Fitting a nanobody to a RelE/ParE family toxin

How does a protein grip a surface where greasy side chains lie among charges of both signs? It must cover the nonpolar patches while giving a partner to any polar group it takes out of water. That is the problem posed by this largely helical site on a type II toxin-antitoxin system RelE/ParE family toxin from Nitrospirota. Every structure and binding outcome here comes from prediction, and none has been measured.

The target: MGWEVWLYQSVRGDSPIEAFLDDLPIKARAKCIAYLEALEEHGFELPRSFIAKLRGNIWELRPEWAGTEYRLFYVAMVGRRFVVLHAITKKSQKVKAKDIELAEARHNEILERWHHETTPPIRPRTE

The starting nanobody: EVQLVESGGGTVQPGGSLRLSCEVSGTDFGMYIMGWDRQAPGKQRELVATITMLGYKLYADSVKGRFAISRDKDKNTVYLEMNNLKPEDTAVYYCDVYMIPIDDGGFVESWGQGTQVTVSS

Modelled complex:
Amino acid sequence: MGWEVWLYQSVRGDSPIEAFLDDLPIKARAKCIAYLEALEEHGFELPRSFIAKLRGNIWELRPEWAGTEYRLFYVAMVGRRFVVLHAITKKSQKVKAKDIELAEARHNEILERWHHETTPPIRPRTE
Amino acid sequence: EVQLVESGGGTVQPGGSLRLSCEVSGTDFGMYIMGWDRQAPGKQRELVATITMLGYKLYADSVKGRFAISRDKDKNTVYLEMNNLKPEDTAVYYCDVYMIPIDDGGFVESWGQGTQVTVSS
């Protein structure tokens, strides 16, 4: 039973997550995409090495390549969709509060924009 | 045990074409990233192309528009079609597979012995 993965999109039509992925080395990008594909296929059934719940409704996806850890923060939304809200290269042992707060702010922004915007607040990751 | 069997290398003139194949056995193909690296004499191994388990394709800038990666899930085989070959494409080409083992959640990498591609000018 599958899920769709979508990305946060700003009012200007940009996705910071796409920009983050495009700046990664190709093999790191491939691993992040494979983790997003695994999320589409398995959702909450992924092992804890792939996903972890942070706080509230925010989850993290945990790709790694060559000793470098990445985090993609996401939320489940209606219609069997996961929406990726924020992405980082992890610099320390703990995810910083500012990154979780940004993901939460973007989630609230998506909800405020859901029915009232000409620019959609999310886009499919596979455009 | 994962096994990789590469084929399709050879010698061609500039502008020529080759198709590399890599058959993967001993694993479930659905949770893997597959791809091709190459290494020319005296140079570091570099990524050429990669394909994710759901078909997303990535290429090094040096081969975009000339090379095409694809896979056949029924045969557990990944292909690299190389067109408009140039002398700088001369290298040993290695098939790579990254696997997601259920029990540790990380990727496990396997790669083959390589196949020689020579573009003679």

Numbering is sequential along each chain, with no antibody scheme. Mutated residues are always the binder's, and the residues they touch are the target's. At the outset, the binder's CDR loops lie along the target's helix around Ala30 to Ala38, while binder Asp37 and Asp96 form salt bridges with target Lys27. Each new design is compared with the working design, the best so far.

Do arginine in place of Met53 and proline in place of Phe107 make the modelled association less stable? Met53, in CDR2, hydrogen-bonds through its backbone to Glu37, and Phe107, in CDR3, rests on Lys31. No, the predicted association is more stable, and both mutations stay. Arg53 only grazes Glu37 and Glu41, and Pro107 grazes Lys31 and Tyr35. A positive charge near two glutamates may help, but such faint contacts do not explain the gain.

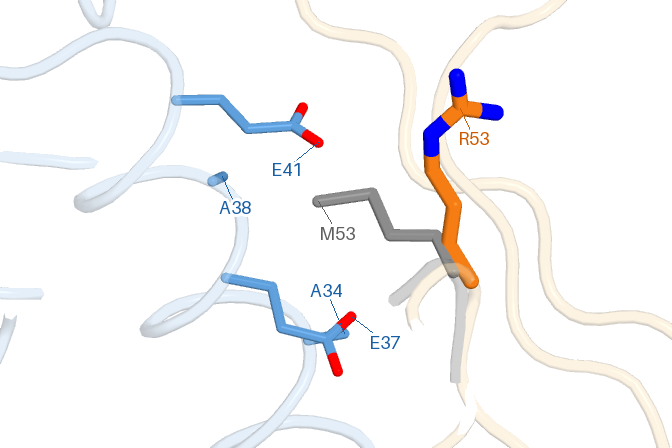
Arginine in place of Met53 near target Glu37 and Glu41, with the old side chain gray, the new one orange and target residues blue. Only one of the repeated predictions is pictured each time, with dashes for its possible hydrogen bonds; the text follows the consensus of the predictions, so the two can differ.

What should we expect from valine in place of Thr52? This CDR2 threonine sits against target Ile33 and hydrogen-bonds to Glu37. Binding is expected to diminish, so threonine stays. Valine touches Ala30, Ile33, Ala34 and Glu37 but makes no hydrogen bond. The two side chains are nearly the same shape, which suggests that the hydroxyl is worth more than extra nonpolar contact.

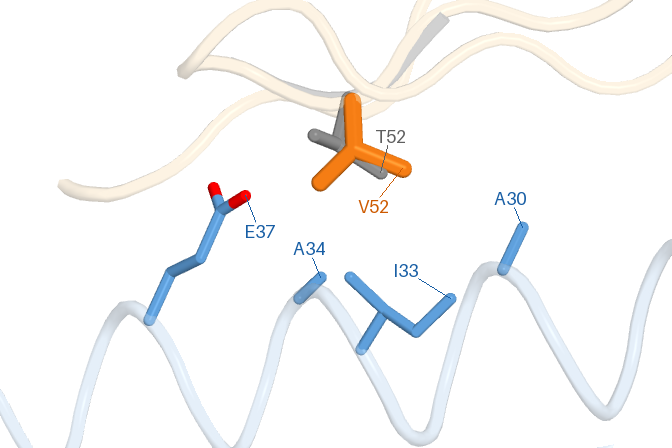
Valine in place of Thr52, with target Ala30, Ile33, Ala34 and Glu37.

Is the nanobody predicted to bind less well with glycine in place of Leu54, phenylalanine in place of Tyr98, leucine in place of Ile100 and aspartate in place of Pro101? Leu54 lies on Glu37 and bonds to it through the backbone. In CDR3, Tyr98 touches Lys31 and Trp65, Ile100 touches Lys31, Tyr35 and Phe50, and Pro101 brushes Phe50. No, it is predicted to bind better, and all four are kept. Gly54 retains the backbone bond, Phe98 meets Lys31 and Tyr35, Leu100 meets Phe50, and Asp101 brushes Pro47. The binder also shifts, bringing its Tyr32 against target Ala38 and into hydrogen bonds with Glu41 and His42. The new seating may be the benefit, but no single mutation can claim it.

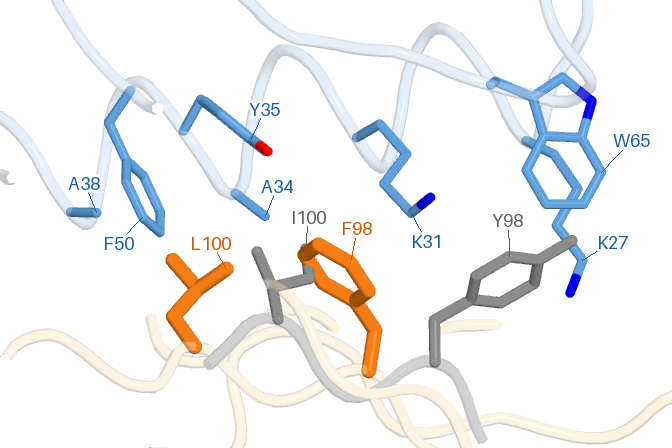
Leucine in place of Ile100 and phenylalanine in place of Tyr98, with target Lys31, Tyr35, Phe50 and Trp65.

Does isoleucine in place of Met31 make a better or a worse binder? This CDR1 methionine began against Ala38 but now has no steady partner. The prediction is a better binder, and we keep it. Isoleucine has no steady partner either, so contacts leave the gain unexplained.

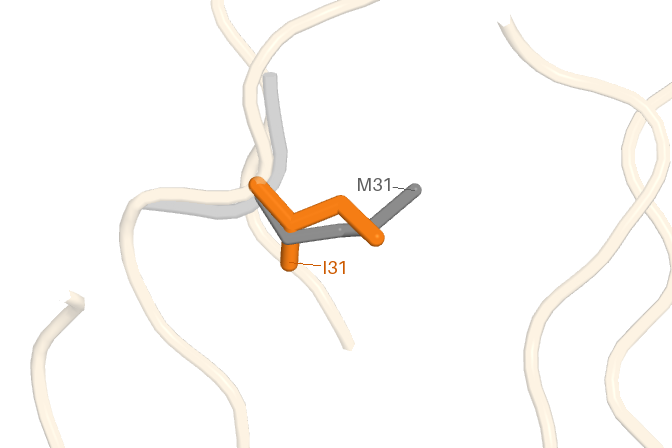
Isoleucine in place of Met31, with no target residue near enough to draw.

How do phenylalanine in place of Leu100 and asparagine in place of Ile102 alter the interaction? These CDR3 residues lean on Phe50 and His42, respectively. The modelled interaction is greatly diminished, and both mutations are dropped. Phe100 reaches Ala38 as well as Phe50, but Asn102 loses hold, and the salt bridge from binder Glu109 to target Lys31 disappears. Either mutation could be unsettling the loop.

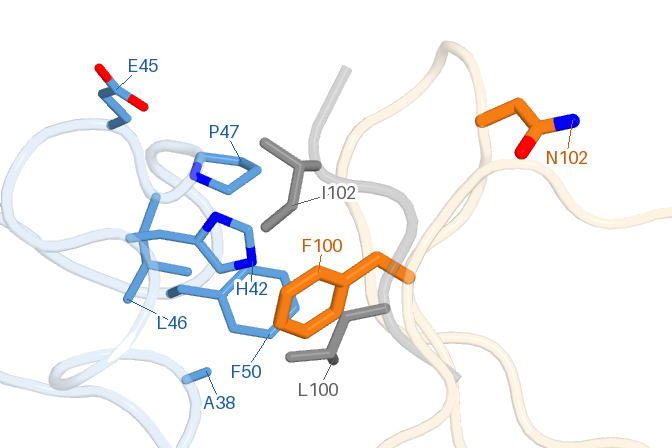
Phenylalanine in place of Leu100 and asparagine in place of Ile102, with target Ala38, His42 and Phe50.

Is computed binding tighter or looser with isoleucine in place of Leu58 and valine in place of Phe98? Leu58, in CDR2, covers Ile26, Arg29 and Ala30, while Phe98 covers Lys31 and Tyr35. Much looser, the prediction says, so neither is kept. Ile58 holds the same partners, but Val98 no longer reaches Tyr35, and binder Glu109 again loses its salt bridge. Losing the ring is a plausible cause, though it is not tested alone.

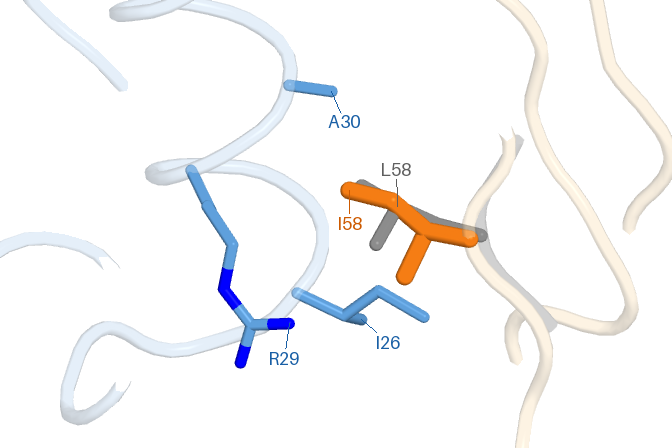
Isoleucine in place of Leu58, with target Ile26, Arg29 and Ala30.

Does glutamine in place of Arg53 destabilize the association? By now the arginine has a backbone bond to Glu37 and a salt bridge with Glu41. Yes, the computed association is less stable, and arginine stays. Glutamine keeps the backbone bond but offers Glu41 only a neutral hydrogen bond, so the charge probably matters.

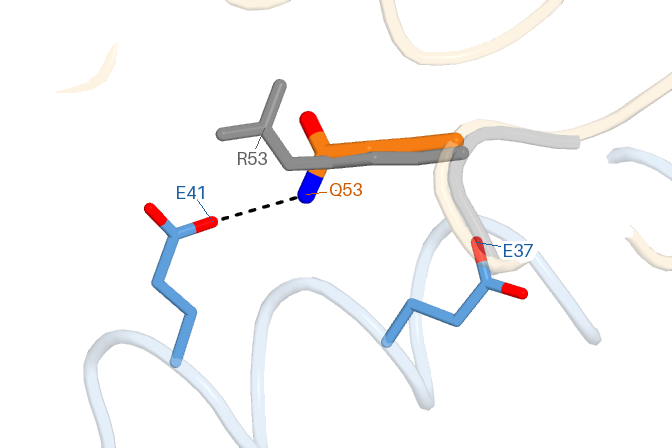
Glutamine in place of Arg53, with target Glu37 and Glu41.

What is the expected effect of isoleucine in place of Tyr56, a CDR2 residue lying on target Ile33? It is expected to enhance binding and joins the working design. Ile56 keeps that contact, and binder Phe98 gains one with target Ala34. Perhaps the smaller side chain lets the binder settle more snugly.

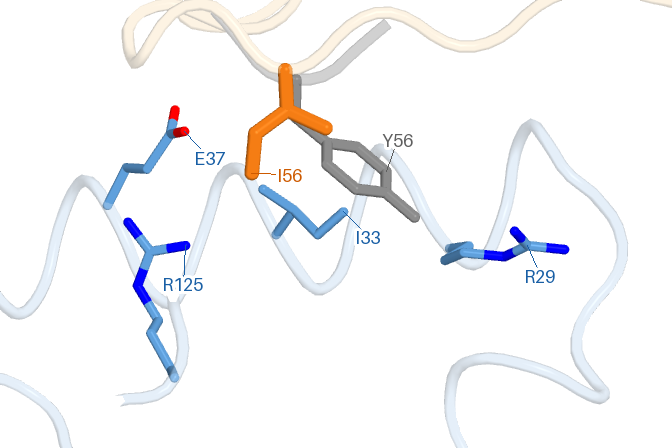
Isoleucine in place of Tyr56, with target Arg29, Ile33 and Glu37.

Is the nanobody expected to bind less well with isoleucine in place of Thr52, valine in place of Leu58, phenylalanine in place of Tyr59 and tyrosine in place of Phe98? Thr52 holds Ile33 and Glu37, Leu58 covers Ile26 and Ala30, Tyr59 skims Ile26, and Phe98 meets Lys31, Ala34 and Tyr35. Yes, far less well by prediction, and the set is discarded. No reliable binding arrangement emerges, so there are no new contacts to read. The missing hydroxyl at 52 is one suspect among several.

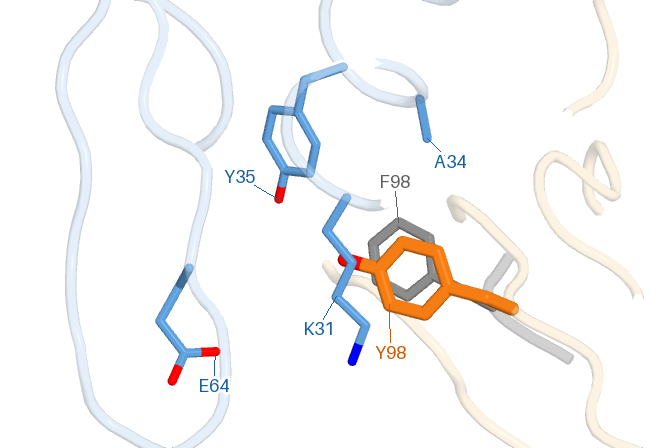
Tyrosine in place of Phe98, with target Lys31, Ala34, Tyr35 and Glu64.

Do we get a better or a worse binder from phenylalanine in place of Thr52, isoleucine in place of Leu58, arginine in place of Gly105 and phenylalanine in place of Gly106? Thr52 and Leu58 sit as before; in CDR3, Gly105 makes a backbone bond to Ser49, and Gly106 skims Ser49 and Phe50. The predicted binder is far worse, and none stays. Arg105 keeps its backbone bond and, like binder Ile102, gains Pro47, while Phe106 only skims Phe50. But Phe52 has no bond to Glu37, Ile58 loses Ala30, and binder Ile56 leaves target Ile33. The damage seems to center on CDR2.

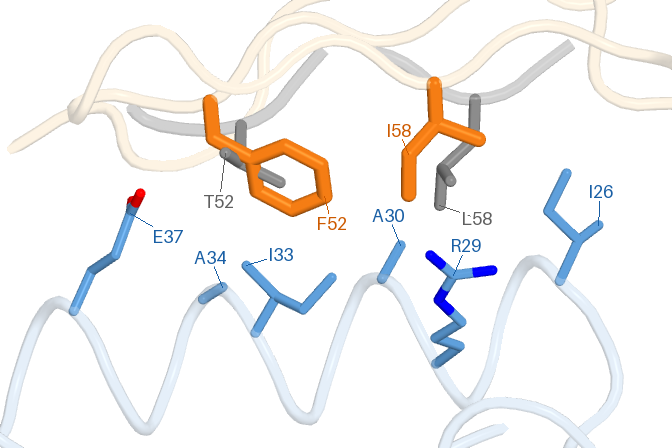
Phenylalanine in place of Thr52 and isoleucine in place of Leu58, with target Ile26, Ala30, Ile33 and Glu37.

How does histidine in place of Tyr32 change the interaction? This CDR1 tyrosine lies over Glu37 and Ala38 and hydrogen-bonds to Glu41 and His42. The predicted interaction is diminished, so tyrosine remains. Histidine only brushes Ala34 and Glu37, and with nothing else mutated, the lost contact may be the cost.

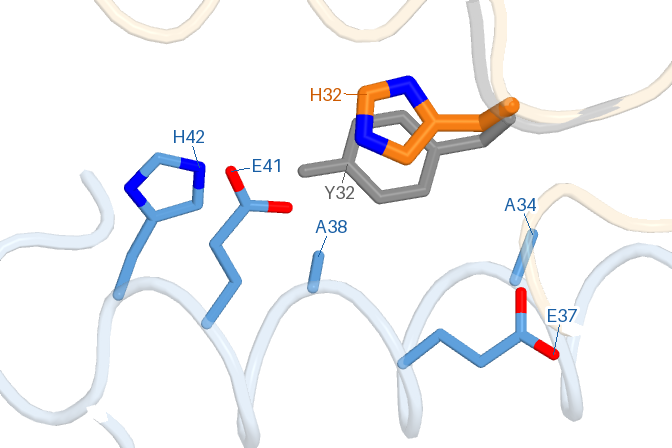
Histidine in place of Tyr32, with target Ala34, Glu37, Ala38, Glu41 and His42.

With those same partners at stake, is a design with phenylalanine in place of Tyr32 expected to bind more tightly or more loosely? Neither: it is predicted to bind about as well, and the working design stands. The ring still covers Glu37 and Ala38 without the hydrogen bonds, so this hydroxyl apparently adds little.

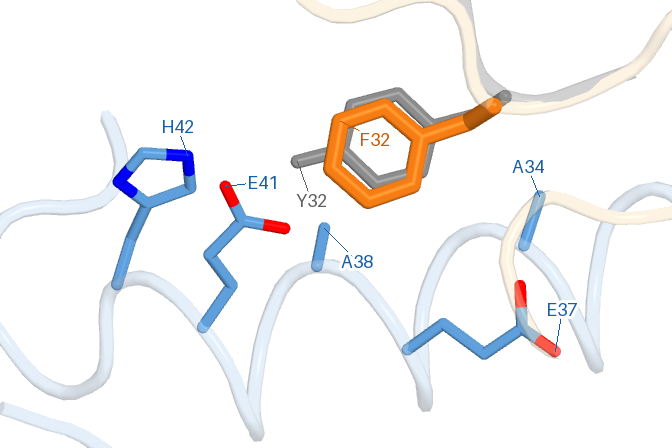
Phenylalanine in place of Tyr32, with target Glu37, Ala38, Glu41 and His42.

Is the predicted association less stable with isoleucine in place of Tyr32, threonine in place of Tyr59, tyrosine in place of Phe98 and alanine in place of Leu100? Tyr32 and Phe98 have the partners just described, Tyr59 skims Ile26, and Leu100 rests on Phe50. Yes, the modelled association is far less stable, and all are dropped. Ile32 touches only Ala34 and Tyr98 only Lys31, while Thr59 and Ala100 keep the old contacts. Binder Glu109 loses its salt bridge too. Several losses probably add up.

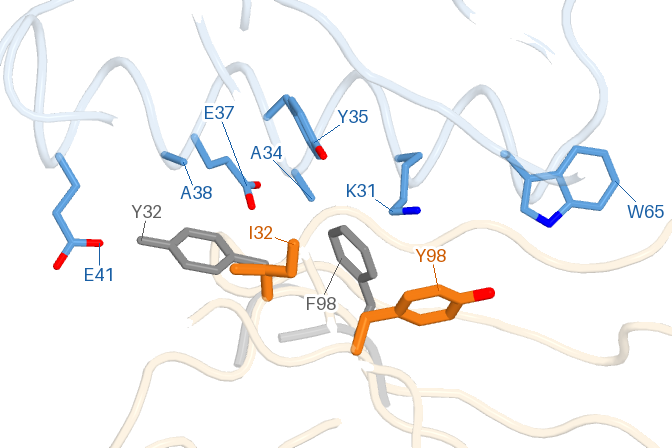
Isoleucine in place of Tyr32 and tyrosine in place of Phe98, with target Lys31, Ala34, Tyr35 and Ala38.

What do we expect of valine in place of Leu100, the residue resting on Phe50? Essentially no effect on predicted binding, so leucine stays. Valine still reaches Phe50, suggesting that a somewhat smaller aliphatic group suffices.

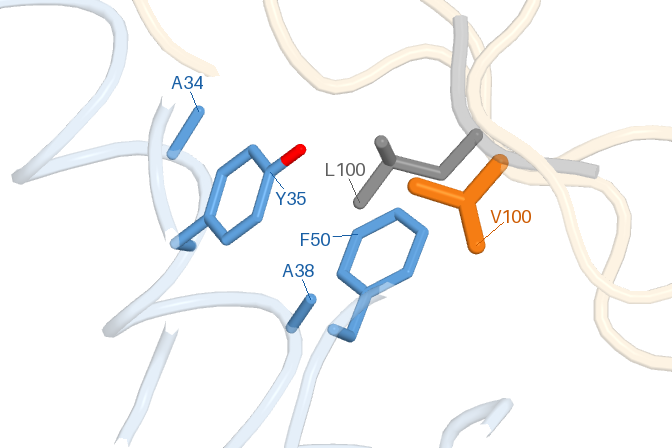
Valine in place of Leu100, with target Tyr35, Ala38 and Phe50.

Is a design with alanine in place of Pro107 and aspartate in place of Glu109 expected to bind less well? In CDR3, Pro107 grazes Tyr35 and Phe50, and Glu109 pairs with Lys31. No, it is predicted to bind better, and both carry forward. Ala107 grazes Tyr35, Asp109 preserves the salt bridge, and binder Tyr32 and Arg53 now press against target Glu41. A shorter acid or a freer backbone might improve the seating; we cannot separate the two.

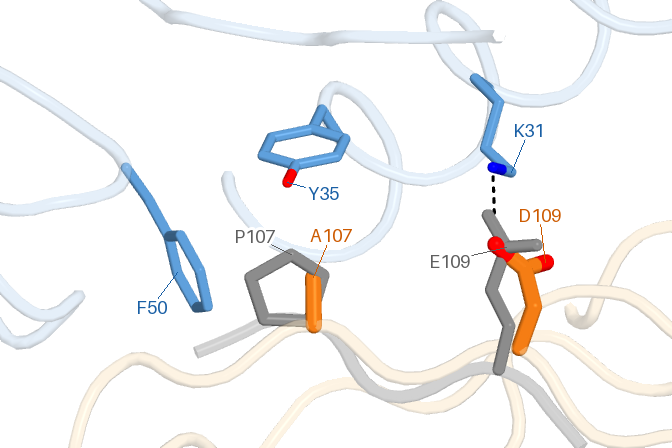
Aspartate in place of Glu109 and alanine in place of Pro107, with target Lys31, Tyr35 and Phe50.

Do isoleucine in place of Tyr32 and methionine in place of Asp104 make a better or a worse binder? Tyr32 now spans Ala34, Glu37, Ala38, Glu41 and His42, while Asp104, in CDR3, brushes Pro47. A worse one, by prediction, so neither stays. Ile32 retains only Ala34, Met104 has no steady partner, and binder Arg53, Phe98 and Leu100 each lose some packing. The reduced coverage of the helix may be responsible.

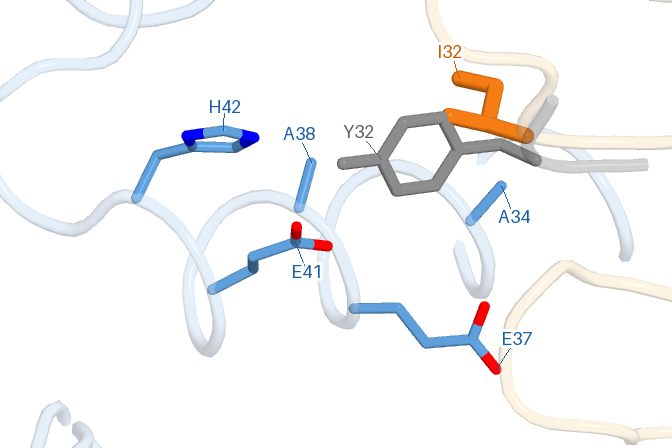
Isoleucine in place of Tyr32, with target Ala34, Glu37, Ala38, Glu41 and His42.

What happens to the interaction with phenylalanine in place of Tyr32 and lysine in place of Leu100? Tyr32 spans the same stretch, and Leu100 lies on Tyr35 and Phe50. The computed interaction is greatly diminished, and the pair is rejected. Lys100 finds no steady contact, Phe32 moves to Phe50, and binder Asp37 loses its salt bridge to target Lys27. Since phenylalanine alone was tolerated earlier, the likelier cause is a charge facing an aromatic patch.

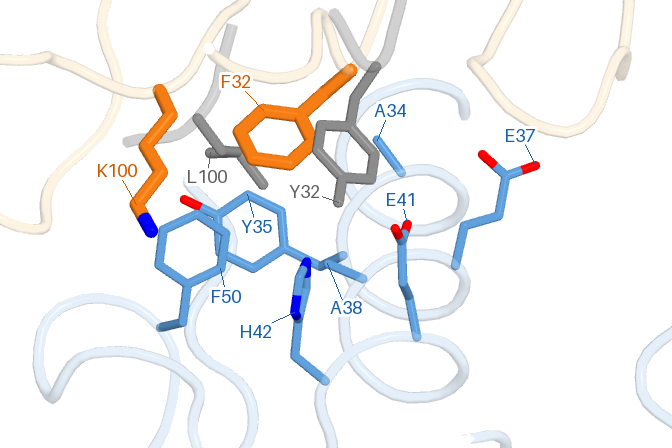
Phenylalanine in place of Tyr32 and lysine in place of Leu100, with target Tyr35, Ala38 and Phe50.

Is the modelled hold tighter or looser with asparagine in place of Tyr32, threonine in place of Ile56, threonine in place of Asp104 and arginine in place of Gly106? Tyr32 spans the helix, Ile56 rests on target Ile33, and Asp104 and Gly106 brush Pro47 and Phe50, respectively. Neither: predicted binding is about the same, and the working design stands. Asn32 only grazes Ala34 and Glu37, Thr56 keeps its partner, Thr104 has none, and Arg106 brushes Phe50. Binder Arg53 loses its packing on Glu41, while Ile102 gains Pro47. The contacts hardly explain the tie, but a ring at 32 is evidently not always needed.

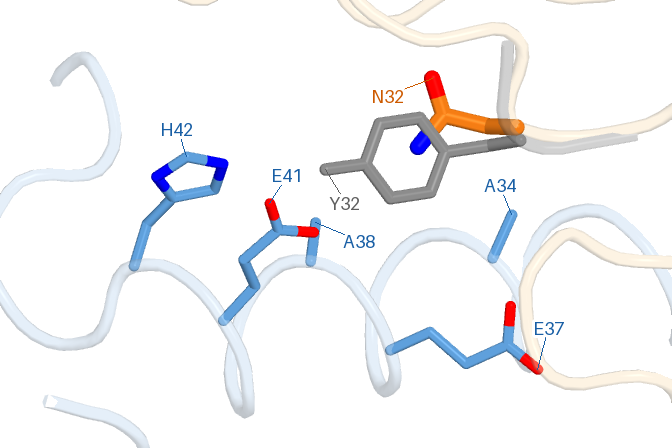
Asparagine in place of Tyr32, with target Ala34, Glu37, Ala38, Glu41 and His42.

The best design overall is thus the one that gained Ala107 and Asp109. It is predicted to bind far better than the start, with a confidently modelled interface.

Its sequence: EVQLVESGGGTVQPGGSLRLSCEVSGTDFGIYIMGWDRQAPGKQRELVATITRGGIKLYADSVKGRFAISRDKDKNTVYLEMNNLKPEDTAVYYCDVFMLDIDDGGAVDSWGQGTQVTVSS

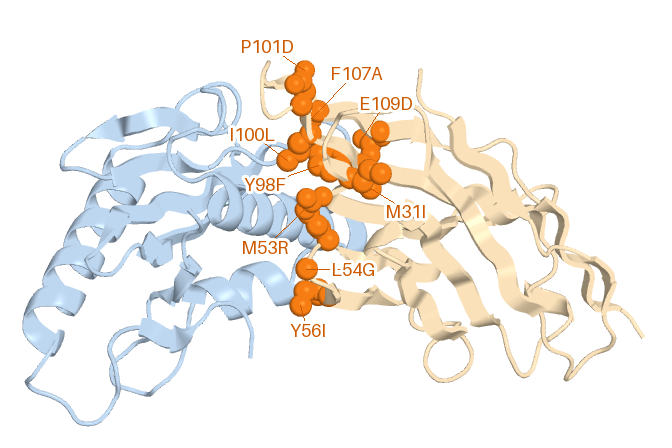
The final complex, with the target pale blue, the binder pale orange and side chains that differ from the start as orange spheres.

So what does this target want? The predictions favor matched charges around a nonpolar center. Binder Asp37 and Asp96 pair with target Lys27, Asp109 with Lys31, and Arg53 with Glu41. Target Glu37 takes hydrogen bonds from binder Thr52 and the backbone at 53 and 54. Binder Ile33, Leu47, Ile56 and Leu58 cover the helix from target Ile26 to Ala34. In CDR3, the favored choices are phenylalanine at 98 against Lys31, Ala34 and Tyr35, leucine or valine at 100 against Phe50, and isoleucine at 102 against His42, though 98 and 102 are never varied alone. Tyrosine or phenylalanine is the safest choice at 32.

The predictions argue against removing the hydroxyl at 52 or the charge at 53 and, less directly, against lysine at 100 or mutations that break the salt bridge to target Lys31. They also counsel judging each hydrogen bond in its setting: losing a hydroxyl is costly at 52 and makes little difference at 32.